# Mutating a minibinder against a SET domain-containing protein

The target is a SET domain-containing protein from Alphaproteobacteria.

Target sequence: MKRVAIPLTVRPYQVTAIPGRGLGLTACSIIGPRTKIDDCFTWELPKRDIKHVTETVLNGNYFDHPLCSQRGLVAIGHISLINHDPEPNCEWRMVQVHDRWMVEAWSIRRLASGEELTFDYGYDPTSKG

Starting binder: PPSPRGPSVVVFEREMETNDPDEVLAMTIRYSLDADGHVVEERTVVEDRRAGGSSRVSVTVSSVSSSGDPREELRRLYQERLAAFEAEVRSR

The predicted pose of the binder on its target:
Amino acid sequence: MKRVAIPLTVRPYQVTAIPGRGLGLTACSIIGPRTKIDDCFTWELPKRDIKHVTETVLNGNYFDHPLCSQRGLVAIGHISLINHDPEPNCEWRMVQVHDRWMVEAWSIRRLASGEELTFDYGYDPTSKG
Amino acid sequence: PPSPRGPSVVVFEREMETNDPDEVLAMTIRYSLDADGHVVEERTVVEDRRAGGSSRVSVTVSSVSSSGDPREELRRLYQERLAAFEAEVRSR
């Protein structure tokens, strides 16, 4: 039986296994430059929780808080899967909506279908030193 | 993977649905800083999508004070303008 789905949210990307990098997001249609791709709410990690989080699977899965460098923001959504590239095609924006922080993913340039969405993390997360 | 670090683009945003959806369904105001440190105000209007729904974007550029953290000054500006924006939306 074929089910006709009317999506509540149409996303221009899909979650994909990326060789050597775990999961990532890849464009499934053309995405124009300077275009909002997705957003999600965050949970705030207070300073005292950060040291505990770094010893869990959440290590590397939160953003710096935009106004307080000792706090973090855990993205509750697919944006948390966007991988690092020093020549990124996307950027993130931290948006305070009401009293909660959201993170948005935006294209920097045009993305072709099949292209992996990437951020510049500001450091190389694969470096071992 | 480790999380992105360092400064991010910071935005303060309010989106509200109007009282009369026949022409305008919702309006949004966003405040951010551009690369030169100027305040950017972005307004959008969501109209009836069947009529080819349109968004209008207005960009207003002003300088923030040089004497403080520009992101905190942005937040204060946003909060100063918020009540007027909410009243405007509710008047529709």
């Amino acid at each position: 039986m074929k089910r006709v789905a009317i999506p509540l949210t149409v996303r221009p990307y899909q979650v994909t296994a990326i060789p050597g990098r775990g999961l990532g997001l890849t464009a499934c249609s053309i995405i124009g430059p300077r275009t909002k791709i997705d957003d999600c709410f965050t949970w705030e990690l207070p300073k005292r929780d950060i040291k505990h989080v770094t010893e869990t699977v959440l290590n590397g899965n939160y953003f710096d808080h935009p106004l307080c460098s000792q706090r973090g923001l855990v993205a509750i959504g697919h944006i948390s899967l966007i991988n690092h590239d020093p020549e990124p095609n996307c950027e993130w924006r931290m948006v305070q909506v009401h009293d909660r922080w959201m993170v948005e993913a935006w294209s920097i340039r045009r993305l072709a279908s099949g292209e992996e969405l990437t951020f510049d993390y500001g450091y190389d997360p694969t470096s071992k030193g | 993977p480790p999380s992105p670090r360092g400064p991010s683009v910071v935005v303060f945003e309010r989106e509200m649905e109007t009282n009369d959806p026949d022409e305008v369904l919702a309006m949004t105001i966003r405040y951010s800083l551009d690369a030169d440190g100027h305040v950017v105000e972005e307004r959008t209007v969501v109209e009836d999508r069947r009529a080819g729904g349109s968004s209008r974007v207005s960009v207003t550029v002003s300088s923030v004070s040089s004497s403080g953290d520009p992101r905190e000054e942005l937040r204060r500006l946003y909060q100063e303008r918020l009540a007027a924006f909410e009243a405007e939306v509710r008047s529709r």

Every structure and binding effect here is computed rather than measured.

## F12Y/R14F

On the binder's first strand, F12 rests against target L67, Q96 and W101, and R14 hydrogen-bonds to target H98. Is predicted binding lower or higher after F12Y/R14F?

Prediction: Lower. The design has no reliable pose, so the starting binder remains the parent. An added hydroxyl in a largely nonpolar site or a lost hydrogen bond could be responsible.

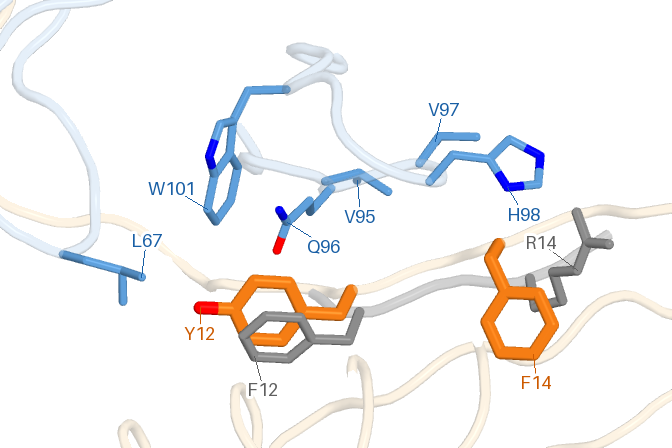
F12Y/R14F by target L67, Q96, H98 and W101, with old side chains gray, new ones orange and target residues blue. Only one of the repeated predictions is pictured each time, with dashes for its possible hydrogen bonds; some don't hold up in repeat predictions, and the text doesn't count them.

## P2L/P4K

In the binder's N-terminal loop, P2 touches target Y123 and P125, and P4 touches target F63, W92 and Y121. Is P2L/P4K expected to be better, worse or a tie?

Prediction: Far better, and it becomes the parent. L2 makes backbone hydrogen bonds to target N59 and G60. K4 keeps the aromatic contacts and bonds to the backbones of target Y62, D64 and S80. Replacing prolines frees backbone NH groups, which probably helps, though neither mutation is tested alone.

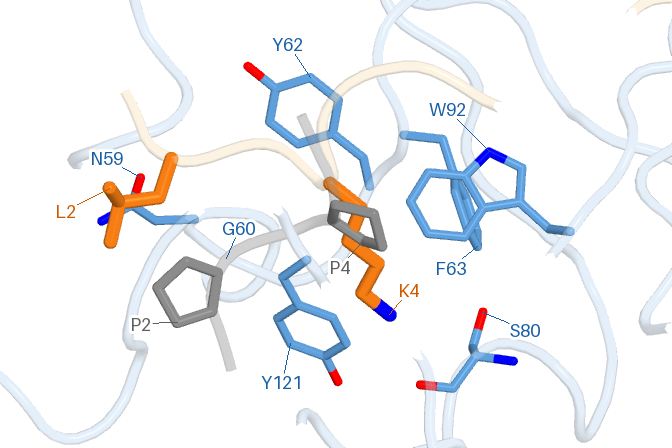
P2L/P4K among target N59, G60, Y62, F63, S80, W92 and Y121.

## K4N/L74E

Binder K4 lies among the target's aromatic rings, while L74, on the binder's helix, touches target L67. Going by predicted binding, would I regret ordering K4N/L74E?

Prediction: Probably; it is far worse, and the parent stays. No dependable pose emerges. Asparagine may be too short to replace lysine, and glutamate may suit a leucine neighbor poorly.

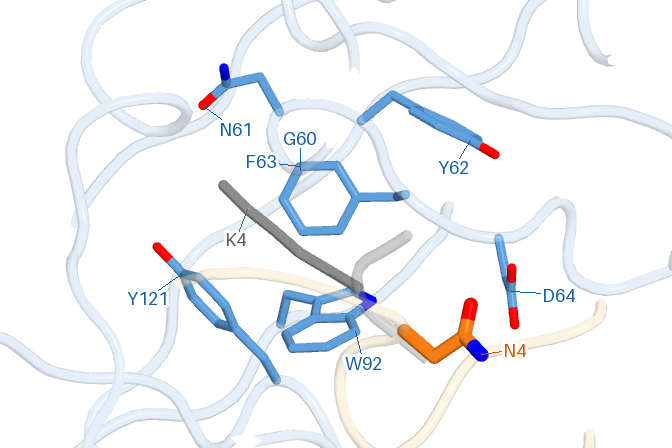
K4N overlaid on the parent's pose, near target Y62, F63, W92 and Y121.

## V10S

V10, on the binder's first strand, sits against target P66 and W101. Does V10S improve the modelled binder?

Prediction: It appears not; binding worsens greatly, so valine stays. S10 only grazes target P66, and binder K4 and S8 lose hydrogen bonds to target S80 and E91. A polar hydroxyl probably fits this nonpolar patch badly.

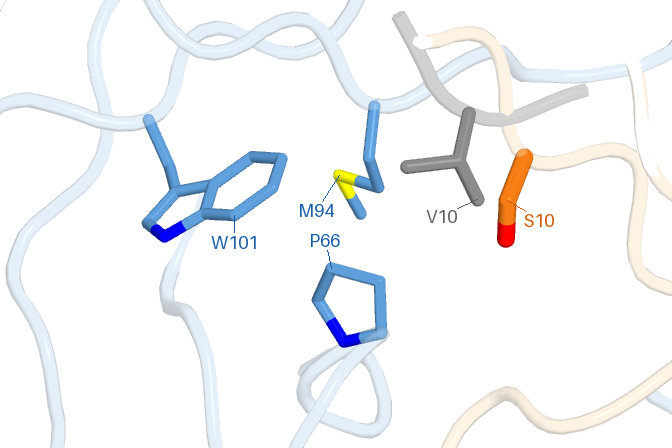
V10S beside target P66, M94 and W101.

## P7G

Binder loop residue P7 lies against target W92 and M94. Should we expect P7G to bind worse than the parent?

Prediction: Yes, far worse, so proline stays. G7 merely brushes target W92 and D120, and binder V10 and R71 also lose packing. The proline ring likely supplies both nonpolar surface and stiffness.

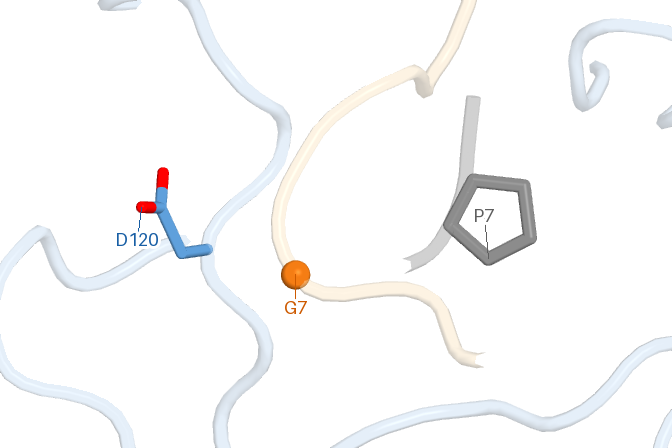
P7G near target D120, with the parent overlaid on the new pose.

## R14E

In this parent, strand residue R14 only skims target H98. Is predicted binding lower or higher after R14E?

Prediction: Neither; it is essentially the same, and the parent stays. E14 makes no lasting contact, and binder E13 loses a backbone bond to target H98. Tolerance of a reversed charge suggests that this side chain contributes little.

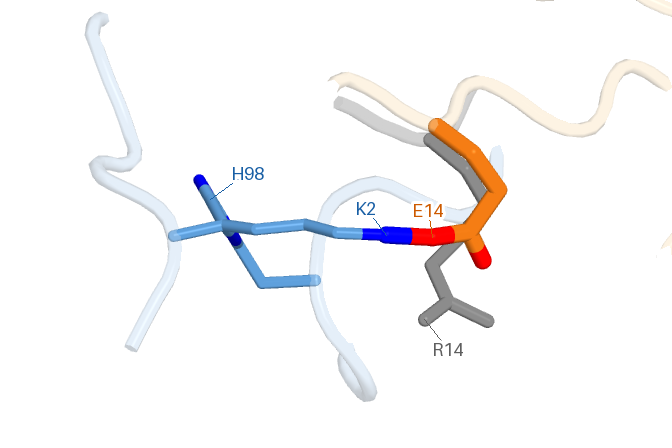
R14E with target K2 and H98.

## S8P/Y78R

Binder loop residue S8 hydrogen-bonds to target E91, and helix residue Y78 grazes target Q96. Which tag fits S8P/Y78R: better, worse or tie?

Prediction: Worse, so it is dropped. R78 gains a hydrogen bond to target Q96, but P8 has no stable contact and binder P7 leaves target W92. Losing the hydroxyl and constraining the loop may outweigh the new bond, though either mutation could be responsible.

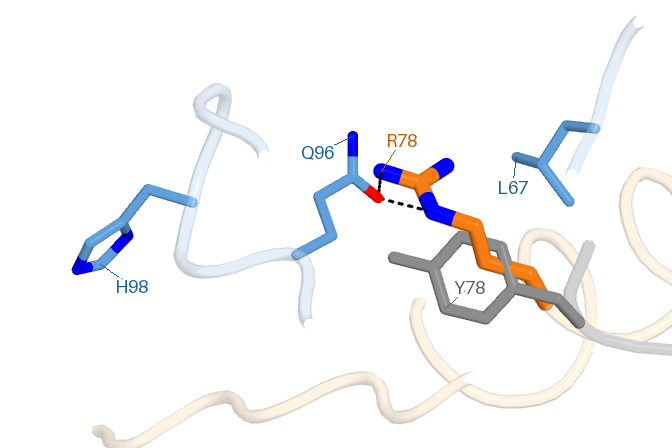
Y78R near target L67, Q96 and H98.

## E15A/R71L

Binder strand residue E15 brushes target H98. On the helix, R71 lies along the target's D64–S69 loop, forming a salt bridge with D64 and a hydrogen bond to the H65 backbone. On computed binding, is E15A/R71L an order I'd regret?

Prediction: Not really; binding is about unchanged, and the parent stays. A15 still brushes target H98, while L71 touches only target L67. Arginine's polar contacts seem dispensable, unless a new backbone bond from binder S8 to target W92 compensates.

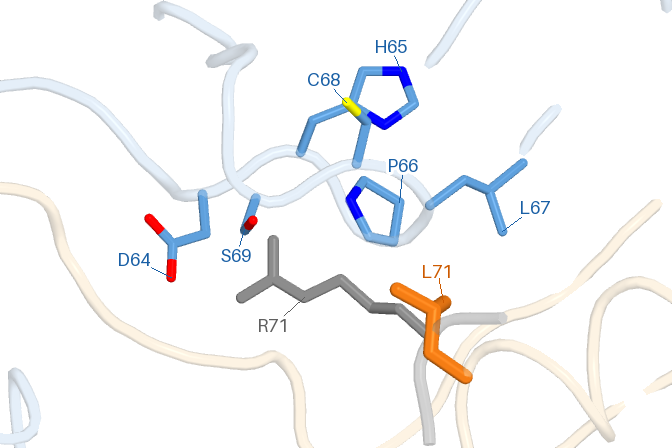
R71L along target D64 through S69.

## E13V

Binder strand residue E13 touches target V95 and pairs with the backbones of target Q96 and H98. Is the modelled binder improved by E13V?

Prediction: It appears so, and this design becomes the parent. V13 keeps that pairing and now rests on target V97. Valine favors strands and probably matches this nonpolar neighbor better than glutamate does.

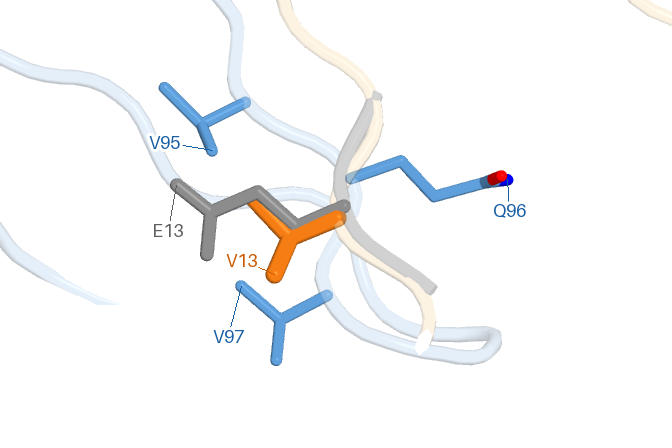
E13V beside target V95, Q96 and V97.

## S32T/T44V

S32 and T44, on the binder's second and third strands, have no lasting contact with the target. Is S32T/T44V expected to bind worse than the parent?

Prediction: No, better, and it becomes the parent. Neither new residue holds a target contact, although binder S8 gains hydrogen bonds to target W92. The contacts offer no direct explanation; a steadier binder sheet is one possibility.

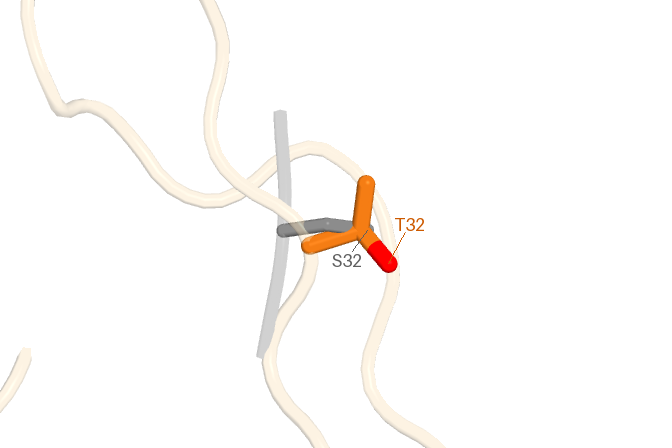
S32T, with no target residue close enough to draw.

## L2F

Binder loop residue L2 touches target N59 and Y123, and its backbone bonds to target N59 and G60. Does L2F lower or raise predicted binding?

Prediction: Neither appreciably, so leucine stays. F2 keeps the backbone bonds and touches target Y123 and K128, while binder S8 loses its bonds to target W92. Backbone may matter more here than side-chain size.

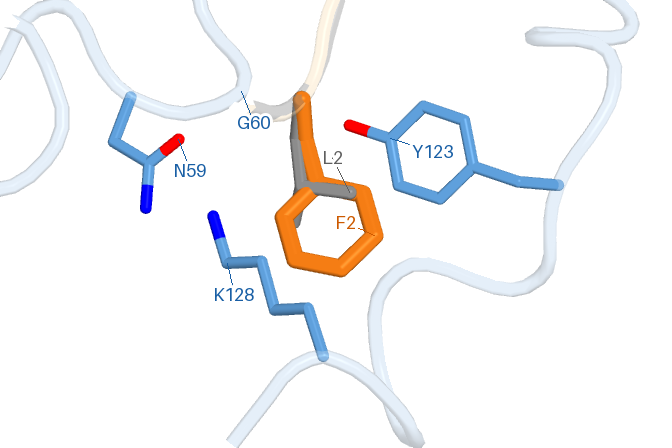
L2F near target N59, G60, Y123 and K128.

## F12E/R14H

On the binder's first strand, F12 contacts target L67, Q96 and W101, and R14 skims target H98. Would you tag F12E/R14H better, worse or tie?

Prediction: Far worse, and it is discarded. The design finds no trustworthy pose. Since R14E is tolerated, swapping the F12 ring for a charge is the likelier cause, though it is not isolated.

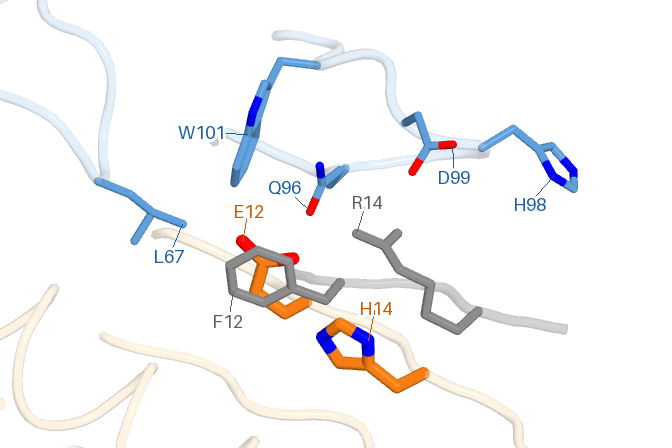
F12E/R14H by target L67, Q96, H98 and W101.

## V10A/R30I

Binder V10 touches target P66 and W101, and R30, on the second strand, sits near the like-charged target R93. Would the predictions make me regret ordering V10A/R30I?

Prediction: Not really; binding is much the same, and the parent stays. A10 only grazes target P66 and M94, and I30 holds no contact. Nonpolar alanine may be easier to accommodate than serine, or relief of charge repulsion may offset lost packing.

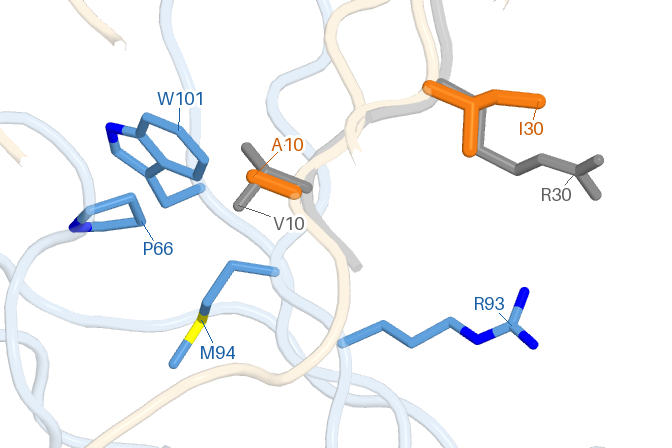
V10A/R30I with target P66, R93, M94 and W101.

## V11K/L74F

Binder V11 pairs with the target strand and touches its R93 and V95, while helix residue L74 meets target L67. Does V11K/L74F improve computed binding?

Prediction: It appears not; binding worsens, and the parent stays. K11 keeps the backbone pairing but loses target R93, and F74 only brushes target P66 and L67. Lysine may be repelled by that arginine, or the larger ring may fit poorly.

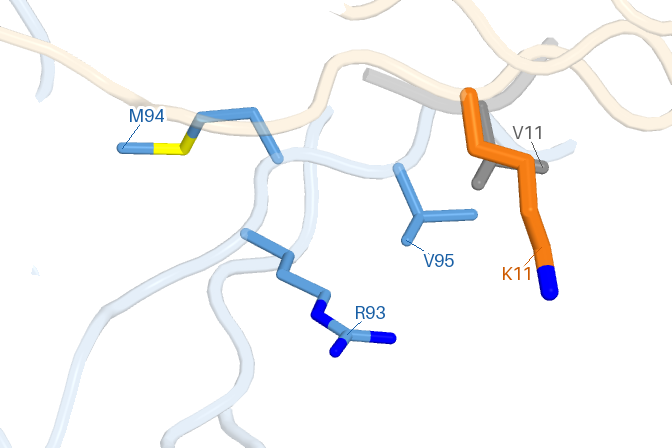
V11K beside target R93, M94 and V95.

## K4R/V13E

Binder K4 contacts target N61, Y62, F63, W92 and Y121, and V13 touches target V97. Should K4R/V13E bind worse than the parent in the model?

Prediction: Yes, worse, so it is dropped. R4 adds hydrogen bonds to target N61, S80 and Y121, and E13 touches target V95 and V97. Undoing the favorable E13V plausibly contributes, leaving arginine's own effect unknown.

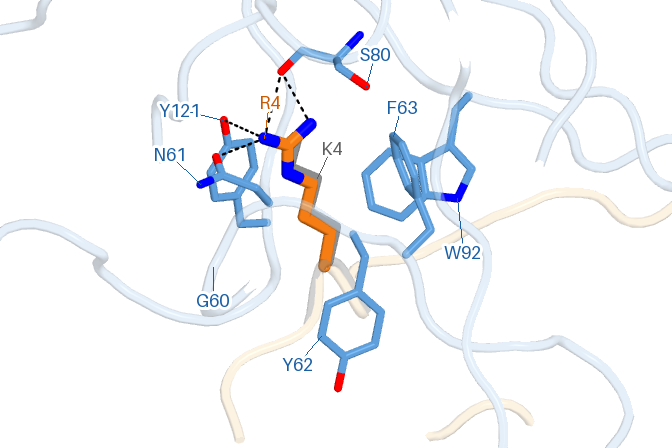
K4R among target N61, Y62, F63, S80, W92 and Y121.

## V9I/V13P

Binder strand residues V9 and V13 touch target R93 and V97 and bond to the backbones of target M94 and Q96, respectively. Is predicted binding lower or higher after V9I/V13P?

Prediction: Neither; it is about level, and the parent stays. P13, lacking a backbone NH, loses its bond but rests on target V95 and Q96. I9 adds a backbone bond to target W92, which may compensate.

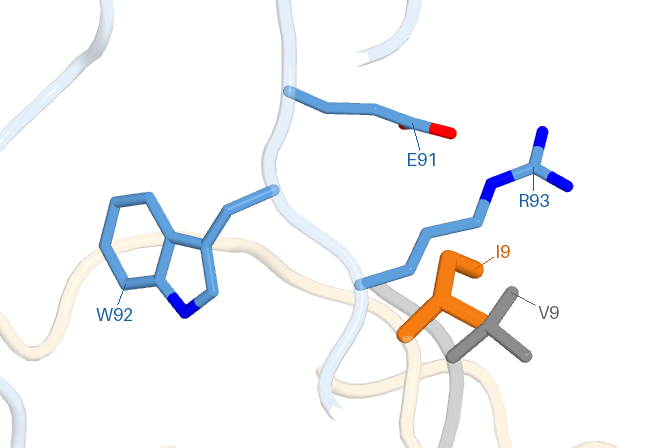
V9I beside target E91, W92 and R93.

## What this target wants

The best design carries P2L/P4K/E13V/S32T/T44V. It is predicted to bind far better than the start, with a confidently modelled interface.

Final binder: PLSKRGPSVVVFVREMETNDPDEVLAMTIRYTLDADGHVVEERVVVEDRRAGGSSRVSVTVSSVSSSGDPREELRRLYQERLAAFEAEVRSR

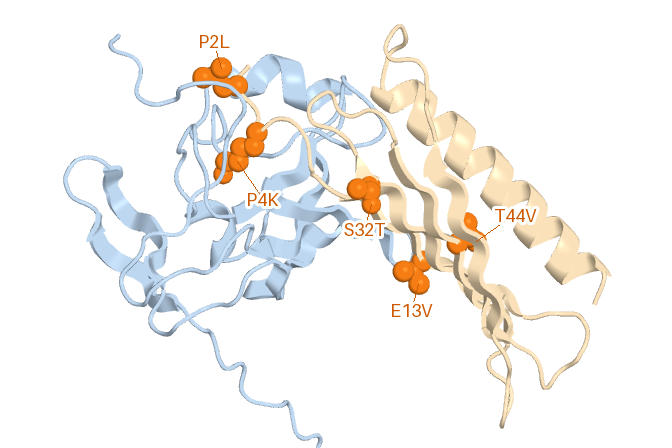
The final complex, with the target pale blue, the binder pale orange and mutated side chains as orange spheres.

The predictions favor an N-terminal loop whose backbone can bond to target N59, G60, Y62 and D64. Binder position 2 accepts leucine or phenylalanine, lysine suits the aromatic cluster around position 4, and proline is favored at 7, against target W92 and M94. S8 supplies hydrogen bonds to target E91 and W92.

They also favor a nonpolar strand at binder positions 9–13, paired with target M94 and Q96, with V10 and F12 covering target P66, L67 and W101, and valines at 11 and 13. Binder L74 adds packing on target L67, and T32 and V44 help as a pair from outside the interface. Binder positions 14, 15 and 71 appear permissive.

The predictions argue against glycine at 7, serine at 10 and glutamate at 13. Less certainly, because these mutations come in pairs, they disfavor asparagine at 4, proline at 8, lysine at 11, and replacing F12 or L74.